Engineering a nanobody against a DUF2922 domain-containing protein

The nanobody covered a surface of the DUF2922 domain-containing protein where a strand, a helix and two loops came together. Much of this surface was hydrophobic, with charged side chains and exposed backbone groups among the nonpolar ones. Every structure and binding effect described here was inferred by computation, and none was measured.

Target sequence: MPTTKTLRLTFVTSDNKKASINVPEAAGDLEEVQVRDAMDKIANANVFERKGVDLYTKAQSAQYIERTTTSVFNDSKSM

Starting nanobody sequence: QVQLAESGGGLVQAGGSLRLSCAASGRTSITLAMGWFRQAPGKERDFVAGIMLFDEKKYYADSVKGRFTITRDNYKNTLYLQMDSLKPEDTAVYYCKGLFLDLRTLEVEYVWGQGTLVTVSS

This is the structural model for those sequences.
Amino acid sequence: MPTTKTLRLTFVTSDNKKASINVPEAAGDLEEVQVRDAMDKIANANVFERKGVDLYTKAQSAQYIERTTTSVFNDSKSM
Amino acid sequence: QVQLAESGGGLVQAGGSLRLSCAASGRTSITLAMGWFRQAPGKERDFVAGIMLFDEKKYYADSVKGRFTITRDNYKNTLYLQMDSLKPEDTAVYYCKGLFLDLRTLEVEYVWGQGTLVTVSS
């Protein structure tokens, strides 16, 4: 049965809302320190080289999302 | 690694218009932000316009607000800068810059294009 694996990175934005980045087909063995480092770099990025233009305020959580689909029946043509 | 390629620069008279393009290519990544910078001869590189891909917020330098419009085509993975009402002081090499997240390693990387020259004659 198909299984998909996505790494979801959740941040707090500068207006105190939650925002997530989904990383499809992420490596399944990333360590907590690797994920935190990436999220810190994203949160601290100064891409436009301007004061007061923040992409995110801070990292909040990261989680792997796995979806398993088990067919009960399927009347479509043979696949 | 992601690569950025600008096009659309050239010579135009004051009051005219140009549209710059920046095509992103390379290995699979998530685009976090993209923007345009410019550098006139003898000057420091200055921010022109940018877009945060997450929430699609757009930012403009005061000197171009109302005259320049940044847009992005997600299907073509291409960033555009529509420049209207051009002035001689807009003469510069225009650079595309992006911030990317590698899907496999989670490496976060800034990438610059090579630049495209815009000359606005009086």

Residues are numbered sequentially along each chain, not by an antibody scheme. Initially, the binder's CDR1 lay against target Ile21, Val23 and Ile42, and CDR3 ran along the helix carrying Ala38 and Lys41. All three CDRs and part of the framework surrounded the target loop containing Val47, Phe48 and Glu49. Each variant was made from, and compared with, the best design so far, called the baseline.

The edit L32F, in CDR1, was expected to reduce affinity. Phenylalanine met target Ile21 and Ile42 as leucine had, but binder Arg45 lost its salt bridge to target Glu49. The larger ring may have disturbed how the nanobody sat.

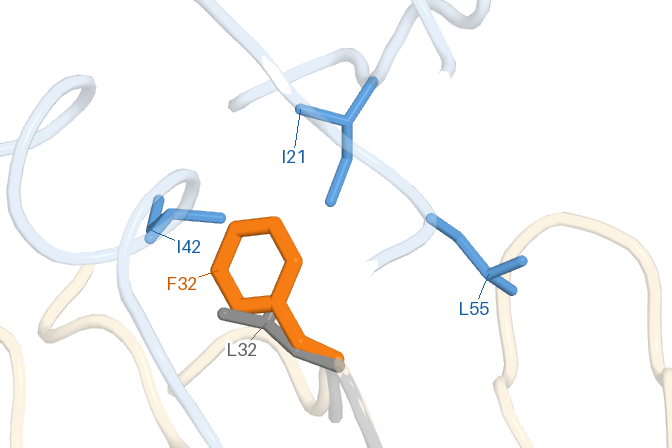
L32F is shown near target Ile21, Ile42 and Leu55, with the old side chain gray, the new one orange and target residues blue. The close-ups each come from a single predicted structure, whose polar contacts are dashed; the discussion ignores those that don't recur across predictions.

At the same position, L32D was expected to reduce affinity greatly, and no reliable complex emerged. Placing a carboxylate against two target isoleucines probably cost hydration without supplying a polar partner.

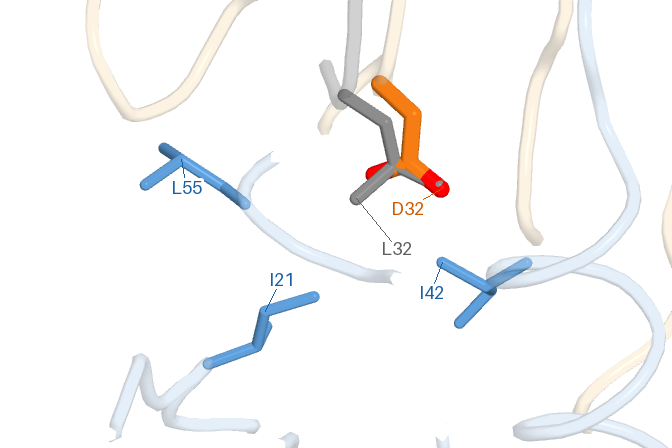
L32D is shown beside target Ile21, Ile42 and Leu55.

Together, M52V in CDR2 and K97N in CDR3 were expected to reduce affinity. Valine kept methionine's contact with target Phe48 and added Leu55. Asparagine preserved lysine's hydrogen bond to the target Val47 backbone but gave up the salt bridge to Glu49. The missing charge was a plausible cause, although neither edit was tested alone.

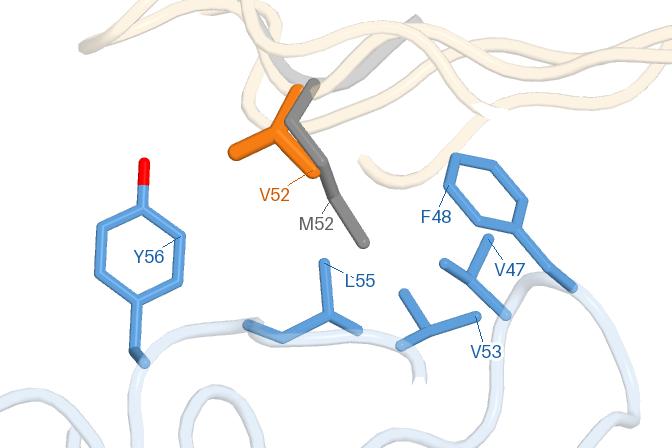
M52V is shown with target Val47, Phe48 and Leu55.

G35P, in CDR1, was expected to reduce affinity sharply. Glycine had only grazed target Phe48, yet the variant could not be placed with confidence. Proline restricts the backbone and removes an amide hydrogen, so it may have distorted the nanobody itself.

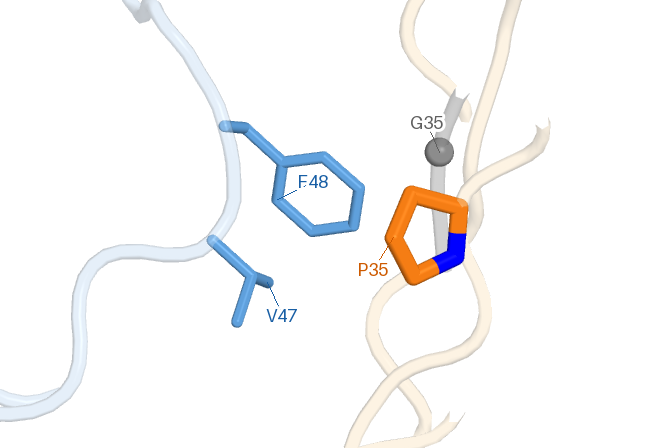
G35P is shown near target Val47 and Phe48.

Pairing G50T in CDR2 with L99V in CDR3 reduced the expected affinity. Threonine made no lasting contact, and binder residue 99 moved from target Val47 to Ala45. The whole nanobody shifted, gaining contacts with target Phe11 and Asn46 while losing some with Val47, Phe48 and Glu49, apparently a poor exchange.

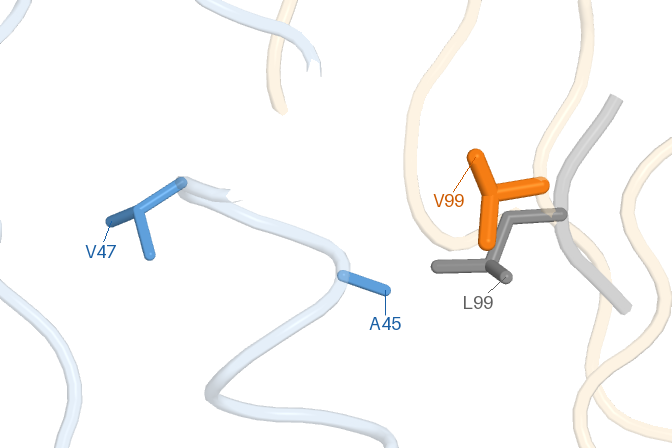
L99V is shown with target Ala45 and Val47.

A variant carrying L32Q, I51V, L99I and R104I was expected to reduce affinity greatly. It yielded no dependable binding geometry. Glutamine brought a polar amide to a position that had faced target Ile21 and Ile42, but its effect could not be separated from the others.

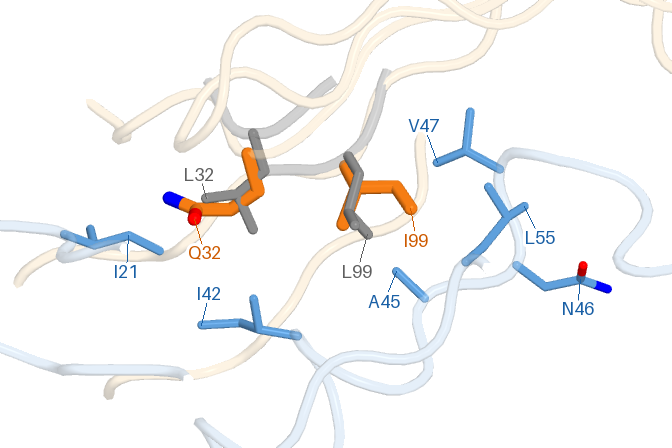
L32Q and L99I are shown with target Ile21, Ile42, Ala45 and Val47.

The combination of L32I, Y59L, L106N and Y110P was expected to reduce affinity. Binder Ile32 no longer reached target Ile21, and binder Leu59 exchanged target Val53 for Leu55. In CDR3, Asn106 traded packing against target Leu30, Val35 and Ala38 for a backbone hydrogen bond to Lys41, while Pro110 lost tyrosine's hold on target Asn46 and Val47. The lost packing may have outweighed the gains.

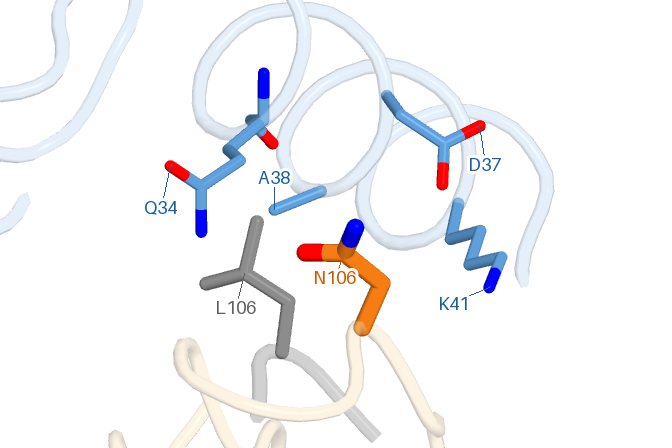
L106N is shown near target Gln34, Ala38 and Lys41, with the old binder laid onto the new pose.

L103R, in CDR3, was expected to enhance affinity. Leucine had rested on target Val23. Arginine instead hydrogen-bonded to the backbone of target Pro24 and lay against Glu25, while its own backbone bonded to that of target Ala27. A long, positive hydrogen-bond donor probably suited this acidic loop better than a hydrocarbon did. This variant became the baseline.

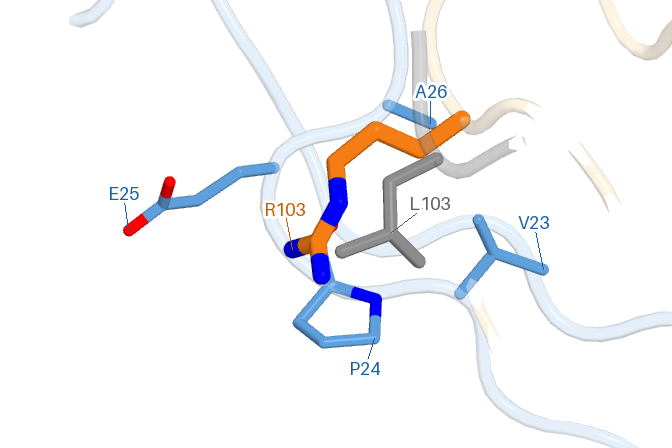
L103R is shown beside target Val23, Pro24, Glu25 and Ala26.

Adding L32Y, Y59L, L101I and R104F was expected to reduce affinity. Binder Tyr32 kept both target isoleucines and added Tyr56, binder residues 59 and 101 kept their partners, and residue 104 remained peripheral. The contacts did not explain the decline.

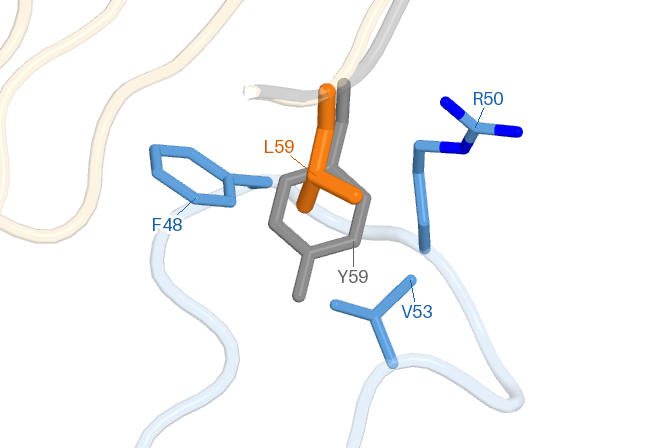
Y59L is shown with target Phe48, Arg50 and Val53.

With L32Y, Y59V, K97H and L106K, a large reduction in affinity was expected, and the complex could not be modelled reliably. Binder Leu106 had sat among target Leu7, Leu30, Val35 and Ala38, an unlikely home for a charge. Histidine was also probably a poor substitute for lysine opposite target Glu49.

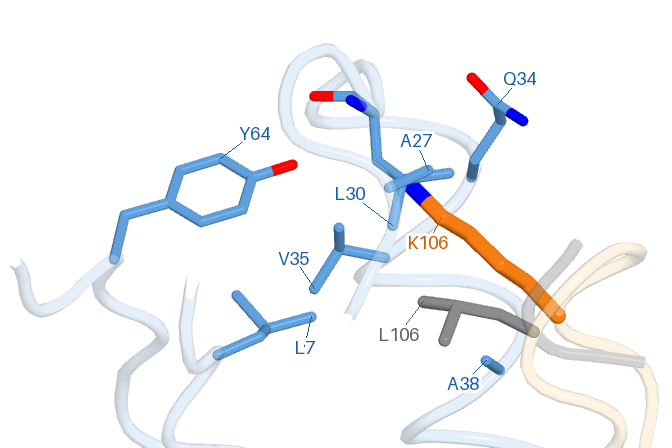
L106K is shown near target Leu7, Leu30, Val35 and Ala38, with the variant laid onto the earlier design's pose.

F54N with R104I was expected to leave affinity about the same. In CDR2, phenylalanine's packing against target Ile21 and Leu55 gave way to asparagine's contact and hydrogen bond with Tyr56. Binder residue 104 stayed at the margin, and some contacts elsewhere disappeared. Gains and losses seemed to balance, and the edits were not kept.

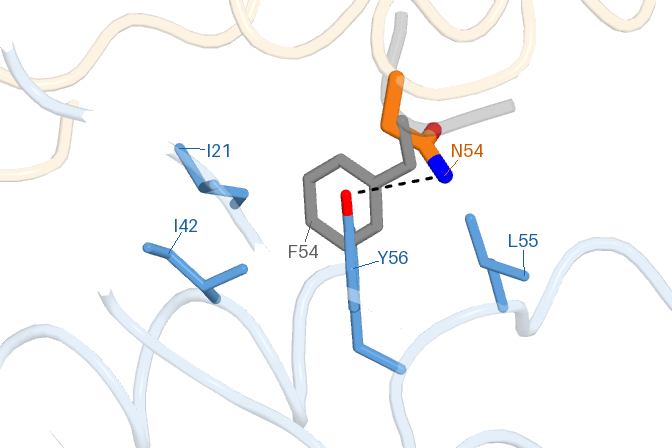
F54N is shown with target Ile21, Leu55 and Tyr56.

For Y59F with Y110F, little change in affinity was expected. The ring at binder position 59 still met target Phe48 and Val53, and that at 110 still met Val47, though its hydrogen bond to the target Asn46 backbone was gone. The hydroxyl groups therefore appeared dispensable. The baseline stood.

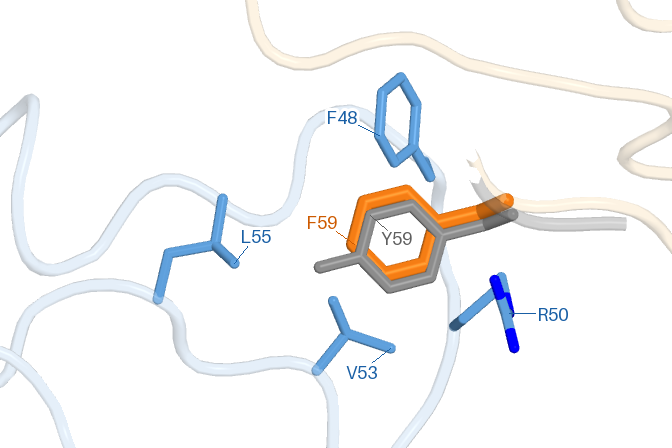
Y59F is shown beside target Phe48, Arg50 and Val53.

The edits A33F, M34F, G35L and R103Q were together expected to reduce affinity. Glutamine retained the hydrogen bonds to target Pro24 and Ala27 but leaned on Val23 instead of Glu25. Binder residue 33 left target Val47 and Phe48 for Tyr56, and framework Phe37 and Phe47 lost target Phe48 and Arg50, respectively. Added bulk in CDR1 may have crowded this target loop.

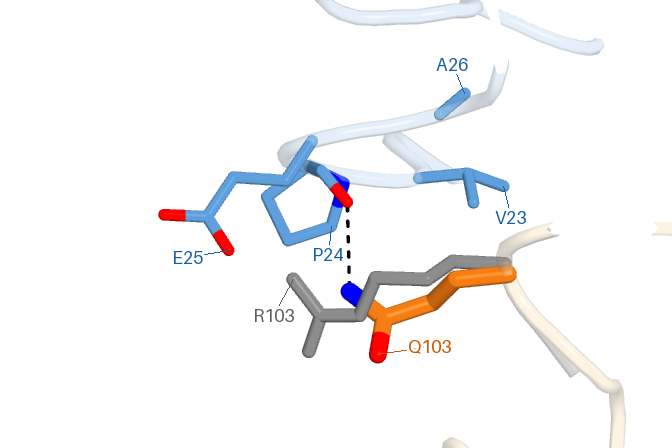
R103Q is shown with target Val23, Pro24 and Glu25.

Combining L32Y, G50Q, F54H and R103I was expected to reduce affinity severely. No trustworthy complex was obtained, so the cause remained uncertain. Isoleucine could not offer arginine's side-chain hydrogen bonding, and glutamine may have lacked room near target Phe48.

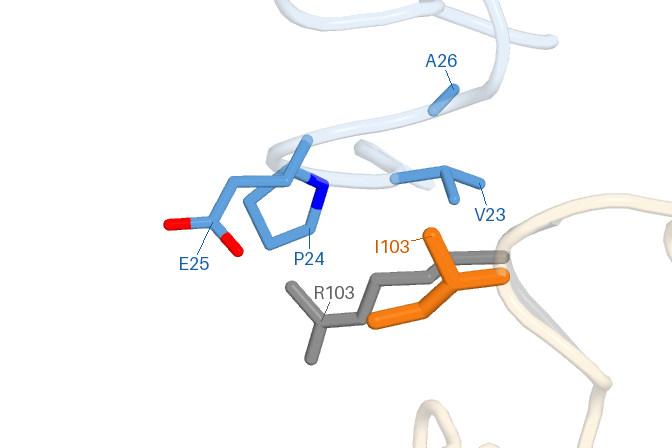
R103I is shown near target Val23, Pro24 and Glu25.

The CDR2 edits M52Y and D55H were expected to enhance affinity. Methionine had touched only target Phe48, whereas tyrosine also reached Val47, Asp54, Leu55 and Tyr56 and hydrogen-bonded to the backbones of Val53 and Leu55. Histidine settled against target Leu55, where aspartate had found no stable partner. Tyrosine's ring and hydroxyl seemed well matched to a loop offering both nonpolar side chains and free backbone groups, although the credit belonged to the pair. Both edits entered the baseline.

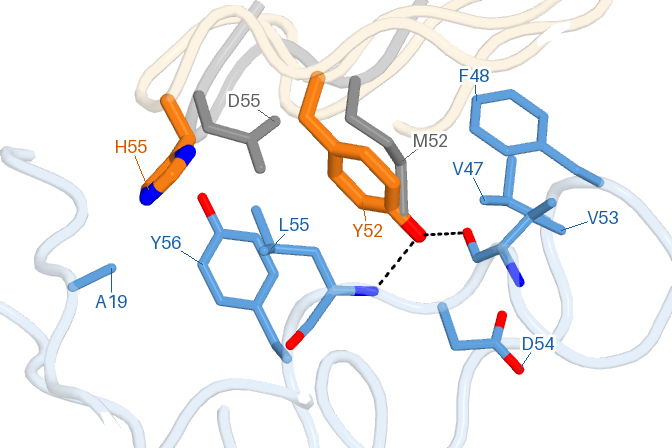
M52Y and D55H are shown with target Phe48, Val53, Leu55 and Tyr56.

G35D with R103T was expected to reduce affinity greatly. Threonine touched target Val23 but lost arginine's contacts with Pro24, Glu25 and Ala27. Aspartate brought a charge close to target Val47, and framework Phe37 parted from target Phe48 and Glu49. The hold on both target loops appeared to suffer.

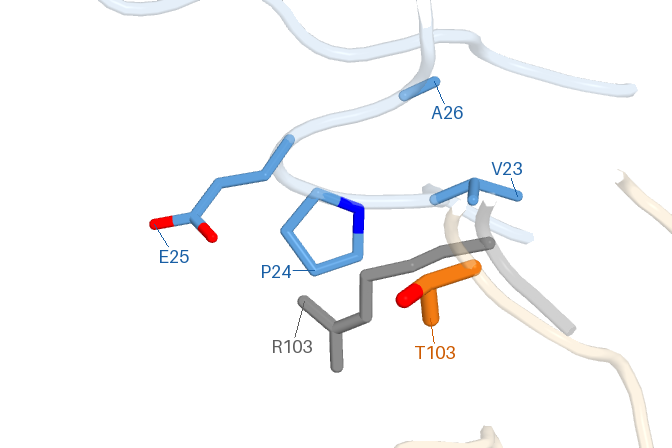
R103T is shown beside target Val23, Pro24 and Glu25.

The set I30L, G35L, L106F and Y110D reduced the expected affinity. Binder Phe106 extended its packing to target Leu9 and Val23, but binder Leu30 and Asp110 scarcely reached the target. Binder Leu35 met target Val47, while binder Ala33 lost that contact and Phe37 lost target Phe48. Once more, a side chain at position 35 may have displaced its neighbours.

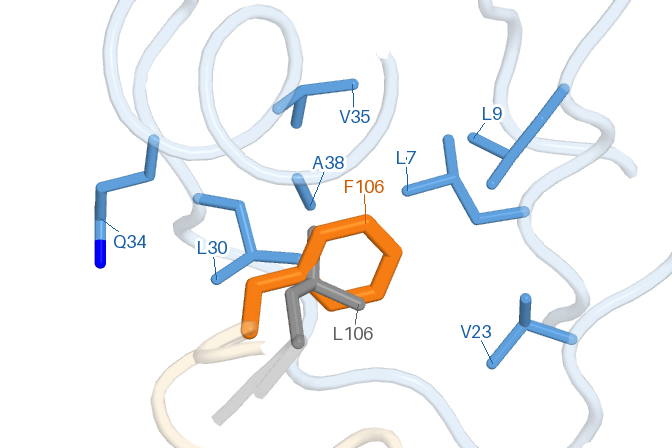
L106F is shown among target Leu7, Leu9, Val23, Leu30 and Val35.

M34E, L101I, L106S and Y110L were jointly expected to enhance affinity. Binder Glu34 and Ile101 only brushed the target, like their predecessors. Serine kept just target Leu30 from leucine's hydrophobic cluster, and binder Leu110 retained target Ala45 and Val47 without tyrosine's hydrogen bond. These thinner contacts did not account for the gain, and no single edit could be credited. All four were carried forward.

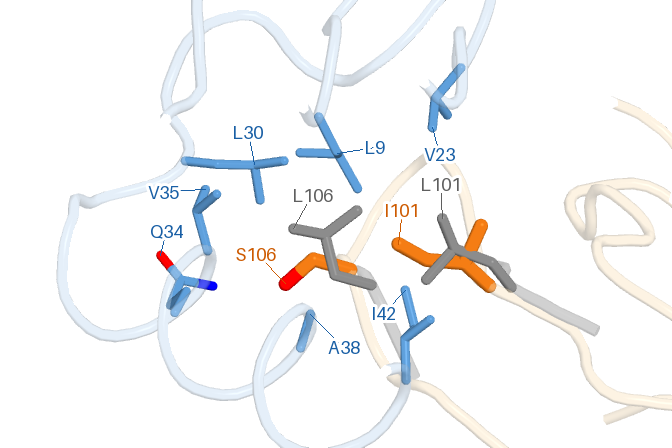
L106S and L101I are shown with target Val23, Leu30, Ala38 and Ile42.

L32Q on its own was expected to reduce affinity. Glutamine stayed against target Ile21 but lost Ile42, and binder Phe54 lost target Asn22. A neutral amide seemed less disruptive here than aspartate had been, but still a poorer match than leucine.

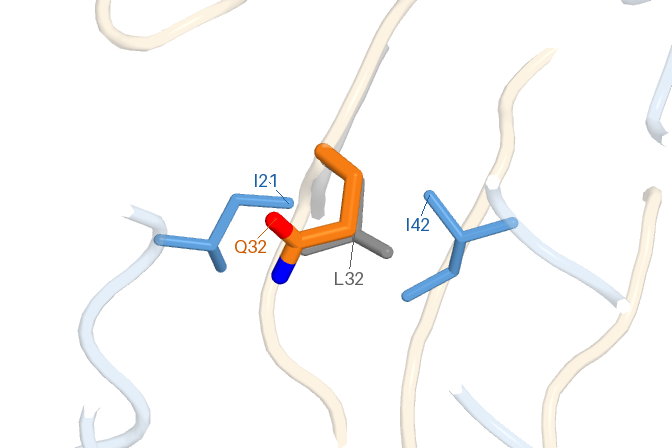
L32Q is shown beside target Ile21 and Ile42.

The best design overall thus carried M34E, M52Y, D55H, L101I, L103R, L106S and Y110L. Together these edits were expected to enhance affinity greatly over the start, and the interface was predicted with confidence.

Final nanobody sequence: QVQLAESGGGLVQAGGSLRLSCAASGRTSITLAEGWFRQAPGKERDFVAGIYLFHEKKYYADSVKGRFTITRDNYKNTLYLQMDSLKPEDTAVYYCKGLFIDRRTSEVELVWGQGTLVTVSS

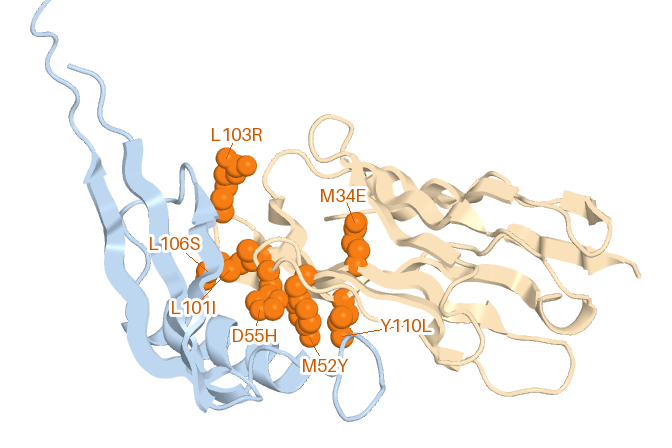
The final complex is shown with the target pale blue, the binder pale orange and the side chains that differ from the start as orange spheres.

The predictions favored a binder that enclosed the target loop from Val47 to Tyr56. Aromatic binder residues Phe37, Phe47 and Tyr52 surrounded target Phe48, with the tyrosine also bonding to the loop backbone and binder His55 resting on target Leu55. The binder's positive Arg45 and Lys97 paired with target Glu49. Elsewhere, the predictions preferred leucine at binder position 32 against target Ile21 and Ile42, and arginine at 103 against the target's Pro24 to Ala27 stretch. Nonpolar side chains at binder positions 99, 108 and 110 covered the helix.

Binder positions 54, 59, 104, 106 and 110 accepted some substitutions, at least in combination. The predictions disfavored polar or aromatic residues at 32 and proline at 35. On the weaker evidence of combined edits, they also argued against any other replacement of binder Gly35 or Gly50, and against giving up Lys97 or Arg103.